The target was the chemotaxis protein CheW from Betaproteobacteria.

Target sequence: MEAGKHLVKLRDFSTQLAERLKAAPQTAAEPTRLAVRIGAENYLLAMEQAGEIVSVPDIAPVPWTKPWYRGLANVRGRLVGVIDLMQLSGRPPLAADQASQMLVLGEALKVNAAILVTRAFGLRNLKDLEPVGRNGEGAPSWEAGRFRDLNGTVLTELDLGRLVTAEAFASIGI

Starting minibinder sequence: MEFEEELKKALKKGDPREIVRLFKKREKRGGKRALITFVHLIFQYGDVDADEYLDIIMELFEEFSKE

Here is the predicted structure of the unmutated complex.
């Protein structure tokens, strides 16, 4: 068995996600968010800021860069910088077995970057999310609001626009 | 013209040979800063052919990482 149970679930999810995107209504204000896990954290992403989710390709490390800048990767002929969001947020590095996918940032953000994720695990509608406490002391500027879904899972809204304009994100070299 | 501005211009033009020329023109001194500048510019400005630029970058990394 070459594919693990985790890989099979990823493939099933990717297929389901593709079908939902094809069925999506007009692109007016979209209440739907993409739910992803990155290590021990759950995040909500605006669909218009997310690009695509791909398997993690070979990553070429870059010397003299901060640890959160994992290196350069080729995604279908485009060169992207691969980001460990956990390290960038001041948390322990994302373990290799927790980095099975990466999210290429949407082209509207105008940054050639991708974020390592553990897995994308669904879509959430804003109407099904209950706002909860927010702005823990020292939270990065890209963590906007916190919500609880119908299963009791807490997710943090990740504002990718704030991420790509943050000073920490621009400071790659050591 | 500053090295950073020349790199930016070459990246926007999609001219990998100009990138090689700019790095070969530099002496070994300051290679770390030049590579970090280049990586930063790719991050923000490079809609480039990954196959050509990755080979160039890896060659430059090998040359300059000896410091």
């Amino acid at each position: 068995m070459e594919a693990g149970k985790h890989l099979v679930k990823l493939r099933d999810f990717s297929t389901q996600l593709a079908e939902r995107l094809k069925a999506a209504p007009q692109t007016a204000a979209e209440p739907t968010r993409l739910a992803v896990r990155i290590g021990a954290e759950n995040y909500l992403l605006a669909m218009e800021q997310a690009g695509e989710i791909v398997s993690v390709p070979d990553i070429a490390p870059v010397p003299w860069t901060k640890p959160w800048y994992r290196g350069l990767a080729n995604v279908r002929g485009r060169l992207v910088g691969v980001i460990d969001l956990m390290q960038l947020s001041g948390r322990p590095p994302l373990a290799a077995d927790q980095a099975s996918q990466m999210l290429v940032l949407g082209e509207a953000l105008k940054v050639n970057a991708a974020i390592l994720v553990t897995r994308a695990f669904g879509l959430r509608n804003l109407k099904d999310l209950e706002p909860v406490g927010r702005n823990g002391e020292g939270a990065p500027s890209w963590e906007a609001g916190r919500f609880r879904d119908l299963n009791g899972t807490v997710l943090t809204e990740l504002d990718l626009g704030r991420l790509v304009t943050a000073e920490a994100f621009a400071s790659i070299g050591i | 013209m500053e090295f950073e501005e020349e790199l930016k211009k070459a990246l926007k033009k999609g001219d990998p040979r100009e990138i090689v020329r700019l790095f070969k023109k530099r002496e070994k001194r300051g290679g770390k800063r030049a590579l970090i500048t280049f990586v930063h510019l790719i991050f923000q400005y490079g809609d480039v052919d990954a196959d050509e630029y990755l080979d160039i970058i890896m060659e430059l990394f090998e040359e300059f990482s000896k410091e």

None of these binders was made or assayed, and all structures and effects on binding are predictions.

## Mutant 1: Ser65Lys

Ser65Lys, in the binder's fourth helix, left predicted binding about the same. Serine had only grazed the target's Pro63 and Trp64, whereas the longer lysine rested against Pro63. This added contact brought no evident benefit, and the starting design remained the current lead.

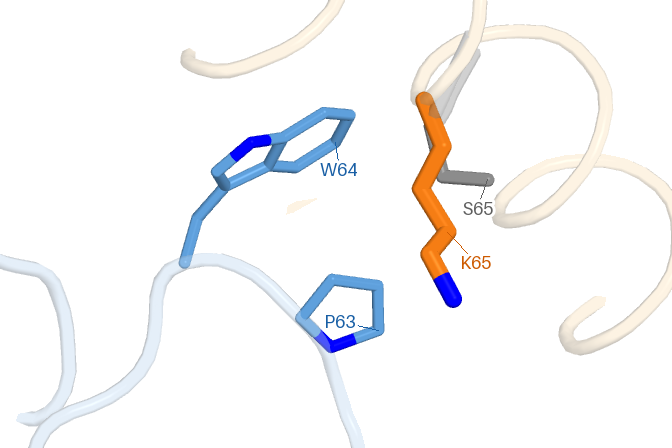
Ser65Lys beside target Pro63 and Trp64, with the old side chain in gray, the new one in orange and target residues in blue. Only one of the repeated predictions is pictured each time, with dashes for its possible hydrogen bonds; the text follows the consensus of the predictions, so the two can differ.

## Mutant 2: Phe43Met

Phe43Met, in the third helix, was predicted to boost binding. Phenylalanine had filled a largely hydrophobic site formed by target Tyr69, Ile83, Val111, Asn112, Ala113, Phe169 and Ile172. Methionine retained Tyr69, Phe169 and the backbone hydrogen bond with Asn112, while binder Val48 stopped packing against target Leu79. Since the contacts became fewer, the gain may reflect an easier fit for a flexible side chain than for a rigid ring. The change was kept.

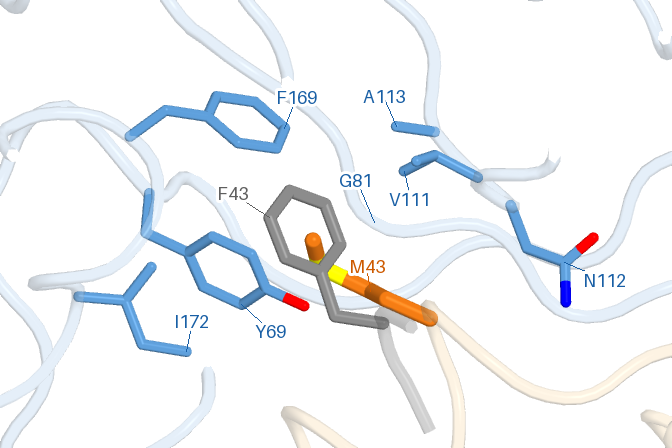
Phe43Met with target Tyr69, Asn112, Phe169 and their neighbours.

## Mutant 3: Val39Phe

With Val39Phe, also in the third helix, the modelled interaction got weaker. Valine had packed against target Tyr69 and Ile172, but phenylalanine met Val62 and Pro63 instead. The ring was probably too bulky for the space valine occupied. Binder Val48 regained its packing with target Leu79, yet this did not compensate, and Val39 was retained.

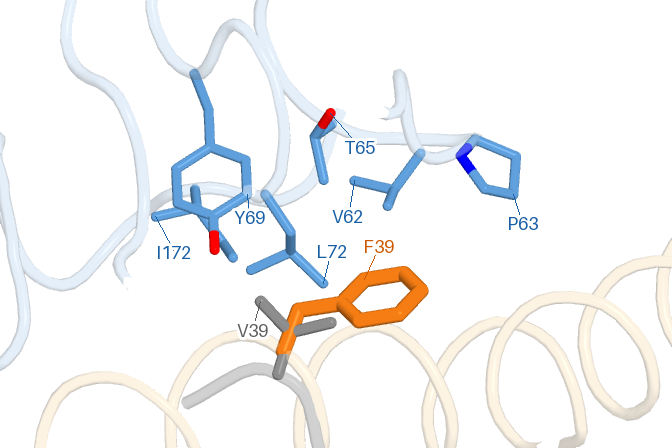
Val39Phe among target residues including Val62, Pro63, Tyr69 and Ile172.

## Mutant 4: Gly30Ser, Lys32Arg and Val48Gly

The combination of Gly30Ser, Lys32Arg and Val48Gly had an essentially neutral predicted effect. Loop position 30 made no lasting target contact as either residue. In the third helix, Arg32 preserved lysine's packing with target Trp64 and its hydrogen bond to the Ile174 backbone, and also lay against Ile174. In the loop after that helix, Gly48 lost valine's backbone hydrogen bond with target Leu79 and only brushed Gly77. A gain and a loss may have cancelled, but the effects could not be separated. The current lead was unchanged.

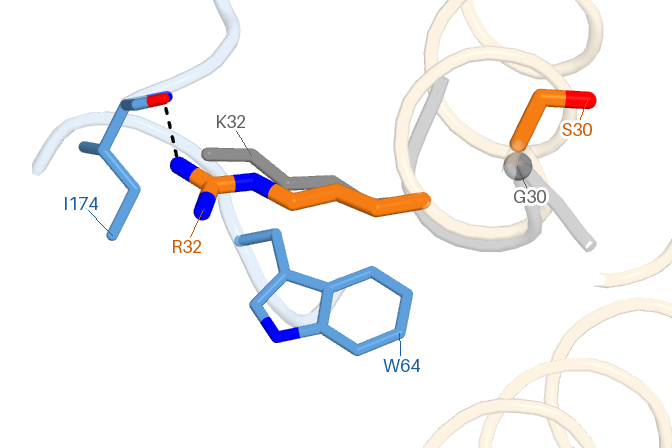
Lys32Arg and Gly30Ser, shown with target Trp64 and Ile174.

## Mutant 5: Gly46Leu

The Gly46Leu mutant was expected to be a much weaker binder. Gly46, in the loop following the third helix, had hydrogen-bonded through its backbone to target Asn112. With leucine the complex could not be modelled reliably, so the new contacts were unknown. Glycine permits tight turns and close approaches, either of which a branched side chain might have obstructed. The change was discarded.

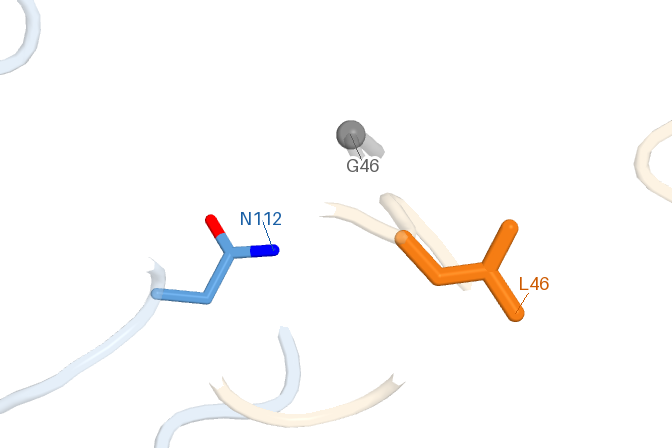
Gly46Leu near target Asn112, with the mutant superimposed on the earlier design's pose.

## Mutant 6: Lys32Met

Lys32Met was predicted to boost binding substantially. Methionine kept lysine's packing against target Trp64 and gave up the hydrogen bond to the Ile174 backbone, which binder Arg33 now supplied. Binder Ile36 exchanged target Gly173 for Thr65, and binder Val39 reached target Leu72. A nonpolar chain plausibly suited the tryptophan ring, although the adjustments along the helix may have mattered as much. This mutant became the current lead.

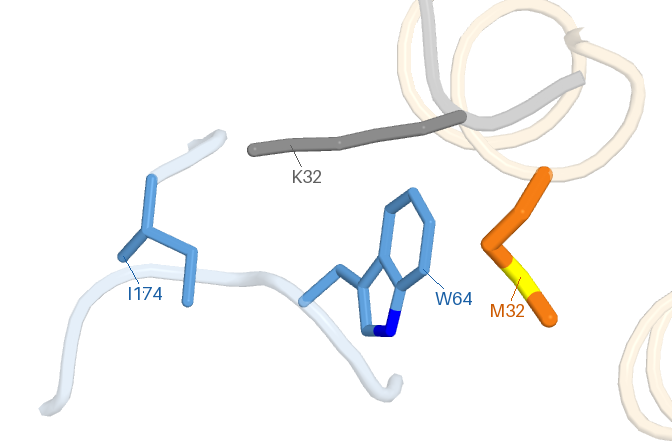
Lys32Met next to target Trp64 and Ile174.

## Mutant 7: His40Glu

For His40Glu, in the third helix, the predicted effect was positive. Histidine had hydrogen-bonded to the backbone of target Ala170 and packed against Ala170 and Ile172. Glutamate bonded to the Ile172 backbone instead and still lay against that residue, perhaps because its carboxylate was well placed to accept a bond from the amide. Binder Met32 gained target Pro63, and binder Tyr45 formed a backbone hydrogen bond to target Asn112. Binder Ile36, Val39 and Met43 lost target Thr65, Leu72 and Ala113, respectively. Glu40 was carried forward.

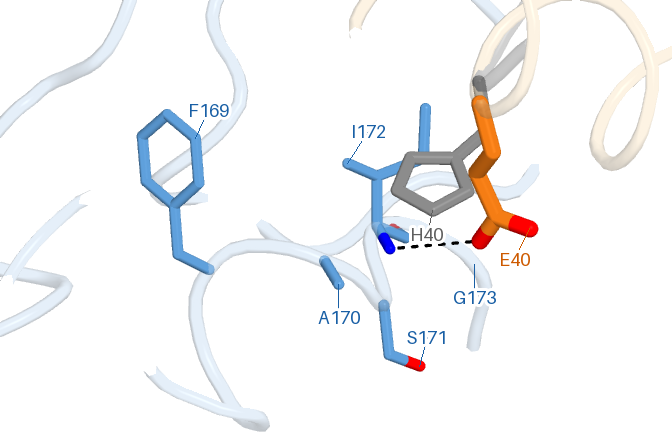
His40Glu alongside the target segment from Phe169 to Gly173.

## Mutant 8: Val48Gly

Val48Gly on its own made the modelled interaction much weaker. Valine had both packed against target Leu79 and shared a backbone hydrogen bond with it, whereas glycine merely skimmed Gly77. Also lost were the bond from binder Tyr45 to target Asn112, the salt bridge from binder Asp47 to target Arg78, and the packing of binder Met58 against target Ala60. New contacts from binder Val39 and Met43 to target Leu72 and Tyr69 did not offset this. Glycine may have loosened the loop in this background, and the current lead kept valine.

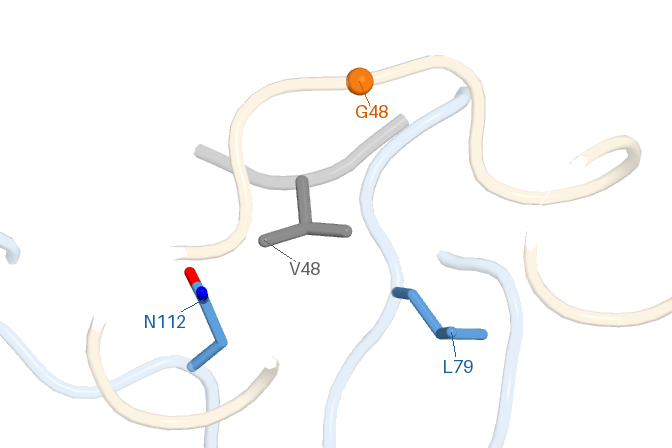
Val48Gly with target Leu79 and Asn112.

## Mutant 9: Ile57Val

Ile57Val, in the fourth helix, was predicted to diminish binding. Isoleucine had packed against target Leu72, which the shorter valine scarcely reached. The Asp47 salt bridge to target Arg78 and the Asp51 hydrogen bond to target Asn74 also disappeared. The extra carbon of isoleucine may have helped seat the helix, and the change was not adopted.

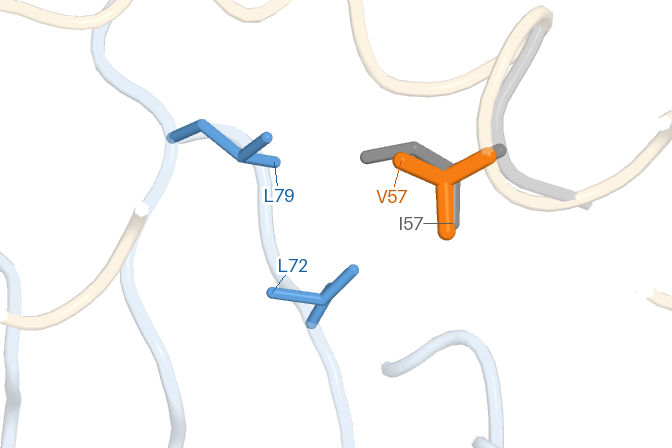
Ile57Val opposite target Leu72 and Leu79.

## Mutant 10: Arg33Tyr

The predicted effect of Arg33Tyr, in the third helix, was strongly negative. Arginine had hydrogen-bonded to the backbone of the target's last residue, Ile174, but tyrosine made no persistent target contact. Neighbouring Met32 also lost target Pro63. A long, flexible hydrogen-bond donor was probably better able to reach the end of the target chain than a stiff ring. Arg33 stayed.

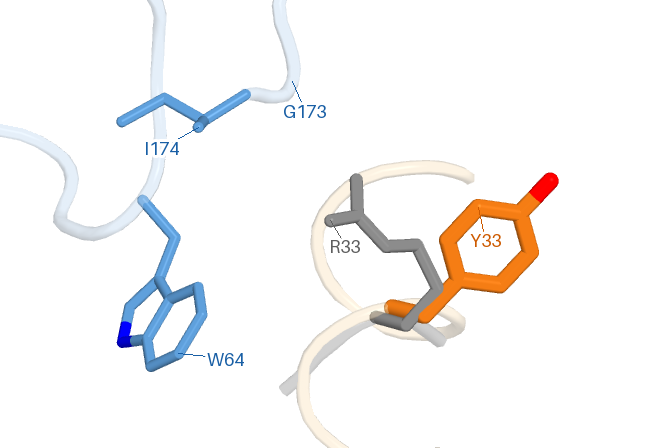
Arg33Tyr near target Trp64, Gly173 and Ile174.

## Mutant 11: Leu54Asn

Leu54Asn, in the fourth helix, was expected to give a far weaker binder. Leucine had sat against target Leu72 and Leu79, a hydrophobic patch on the strands. No dependable binding arrangement emerged for the mutant. A polar amide would be costly to bury there, and asparagine also favors helices less than leucine does. The current lead stood.

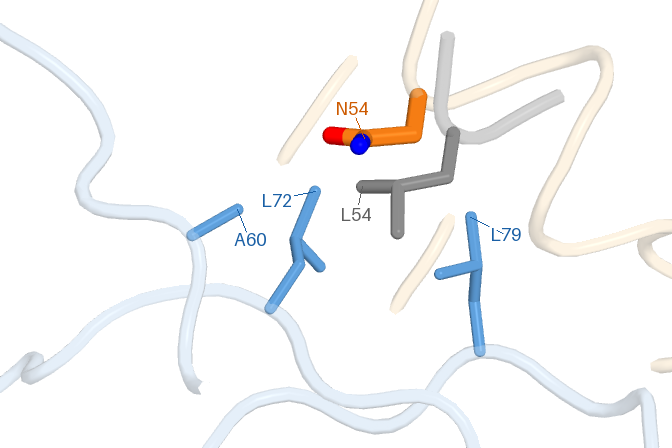
Leu54Asn with target Ala60, Leu72 and Leu79.

## Mutant 12: Met43Tyr

Met43Tyr weakened the modelled interaction. Methionine had packed against target Phe169, and tyrosine added Tyr69, Ala113 and Ile172 while preserving the backbone hydrogen bond with Asn112. As with phenylalanine, an aromatic residue touched more of the target yet fared worse, suggesting that fit mattered more than bulk at this site. Met43 was retained.

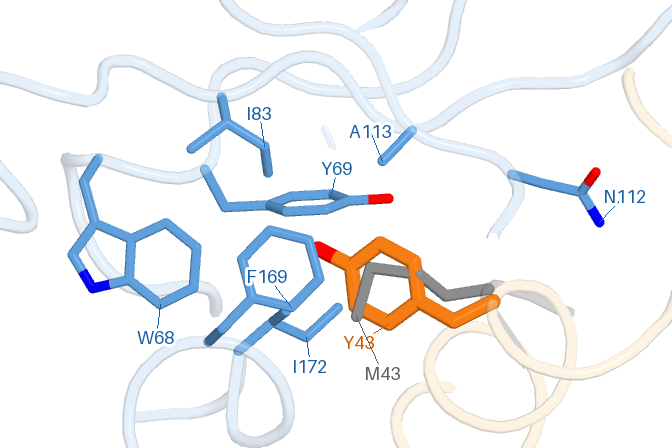
Met43Tyr in the target site that includes Tyr69, Ala113, Phe169 and Ile172.

## Mutant 13: Phe61Gln

Phe61Gln, in the fourth helix, made little difference to predicted binding. Phenylalanine had covered target Val62 and Pro63. Glutamine kept Pro63 and hydrogen-bonded to the backbone of target Pro61. Binder Met43 gained target Ala113, while binder Asp47 and Asp51 lost their polar links to target Arg78 and Asn74. The ring thus appeared dispensable, but the change offered no advantage and was not carried forward.

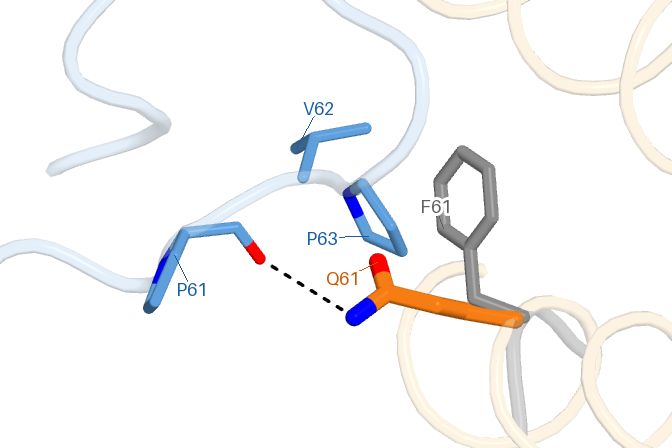
Phe61Gln beside target Pro61, Val62 and Pro63.

## Mutant 14: Ile36Thr

Ile36Thr, in the third helix, was predicted to diminish binding sharply. Threonine still touched target Trp64, as isoleucine had, and added Gly173. Binder Glu40 gained a hydrogen bond to the target Gly173 backbone and binder Met43 gained target Ile172, but binder Met32 lost target Pro63 and binder Arg33 lost its bond to target Ile174. The smaller, more polar residue probably covered the tryptophan less well and shifted its neighbours. The change was rejected.

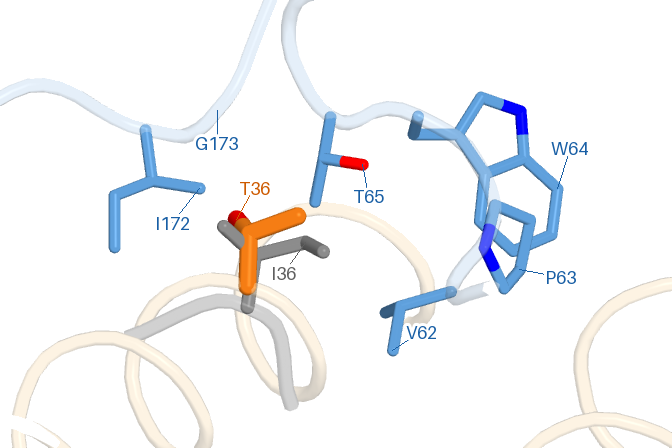
Ile36Thr among target residues including Trp64, Ile172 and Gly173.

## Mutant 15: Met32Arg, Val48Gly and Phe61Lys

With Met32Arg, Val48Gly and Phe61Lys together, the modelled interaction got stronger. Arg32 kept target Trp64 but lost Pro63, and Lys61 kept target Pro63 but lost Val62. Gly48 gave up both packing and hydrogen bonding with target Leu79, only grazing Gly77 and Arg78. Binder Val39 gained target Leu72, and binder Met43 gained target Tyr69 and Gly81. The polar links from binder Arg33, Tyr45 and Asp47 were lost.

These contacts did not readily explain the gain, and no single change could be credited. Val48Gly alone had been strongly unfavorable in the same current lead, so its effect apparently depended on the accompanying changes. All three were kept.

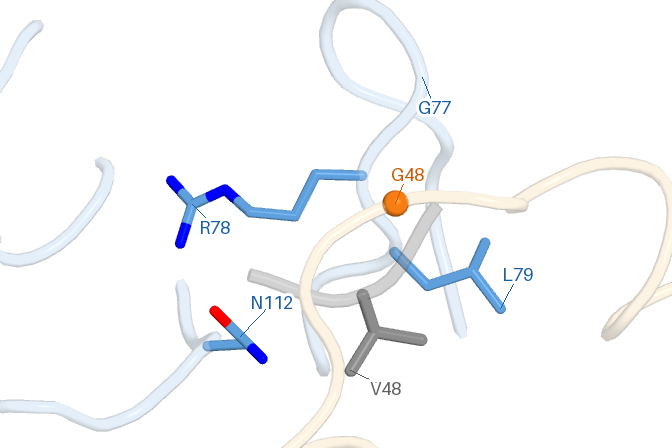
Val48Gly with target Gly77, Arg78, Leu79 and Asn112.

## Final design and target preferences

Mutant 15 was the best design overall, differing from the start by Lys32Arg, His40Glu, Phe43Met, Val48Gly and Phe61Lys. Its interface was modelled with confidence, and it was expected to be a much stronger binder than the starting design.

Final sequence: MEFEEELKKALKKGDPREIVRLFKKREKRGGRRALITFVELIMQYGDGDADEYLDIIMELKEEFSKE

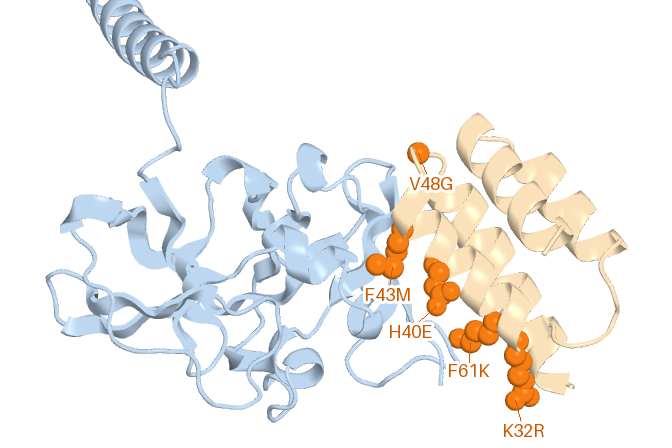
The final complex, with the target in pale blue, the binder in pale orange and side chains that differ from the start as orange spheres.

The predictions favored medium-sized hydrophobic side chains at the heart of the interface: binder Ile36 against target Trp64, Val39 and Met43 around target Tyr69, and Leu54 against target Leu72 and Leu79, with Ile57 preferred to valine nearby. They also favored hydrogen bonds involving backbone atoms, from binder Glu40 to target Ile172 and from binder Met43 and Gly46 to target Asn112. Binder Ile42, Ala50 and Asp51 met the target's Leu79, Gly77 and Asn74, respectively, but were never varied.

Binder position 32 suited a long side chain beside target Trp64, either methionine or, in combination, arginine. Positions 61 and 65, near target Pro63, tolerated polar residues. The predictions argued against aromatic rings at binder positions 33, 39 and 43, smaller polar residues at 36 and 54, leucine at 46, and glycine at 48 as an isolated change.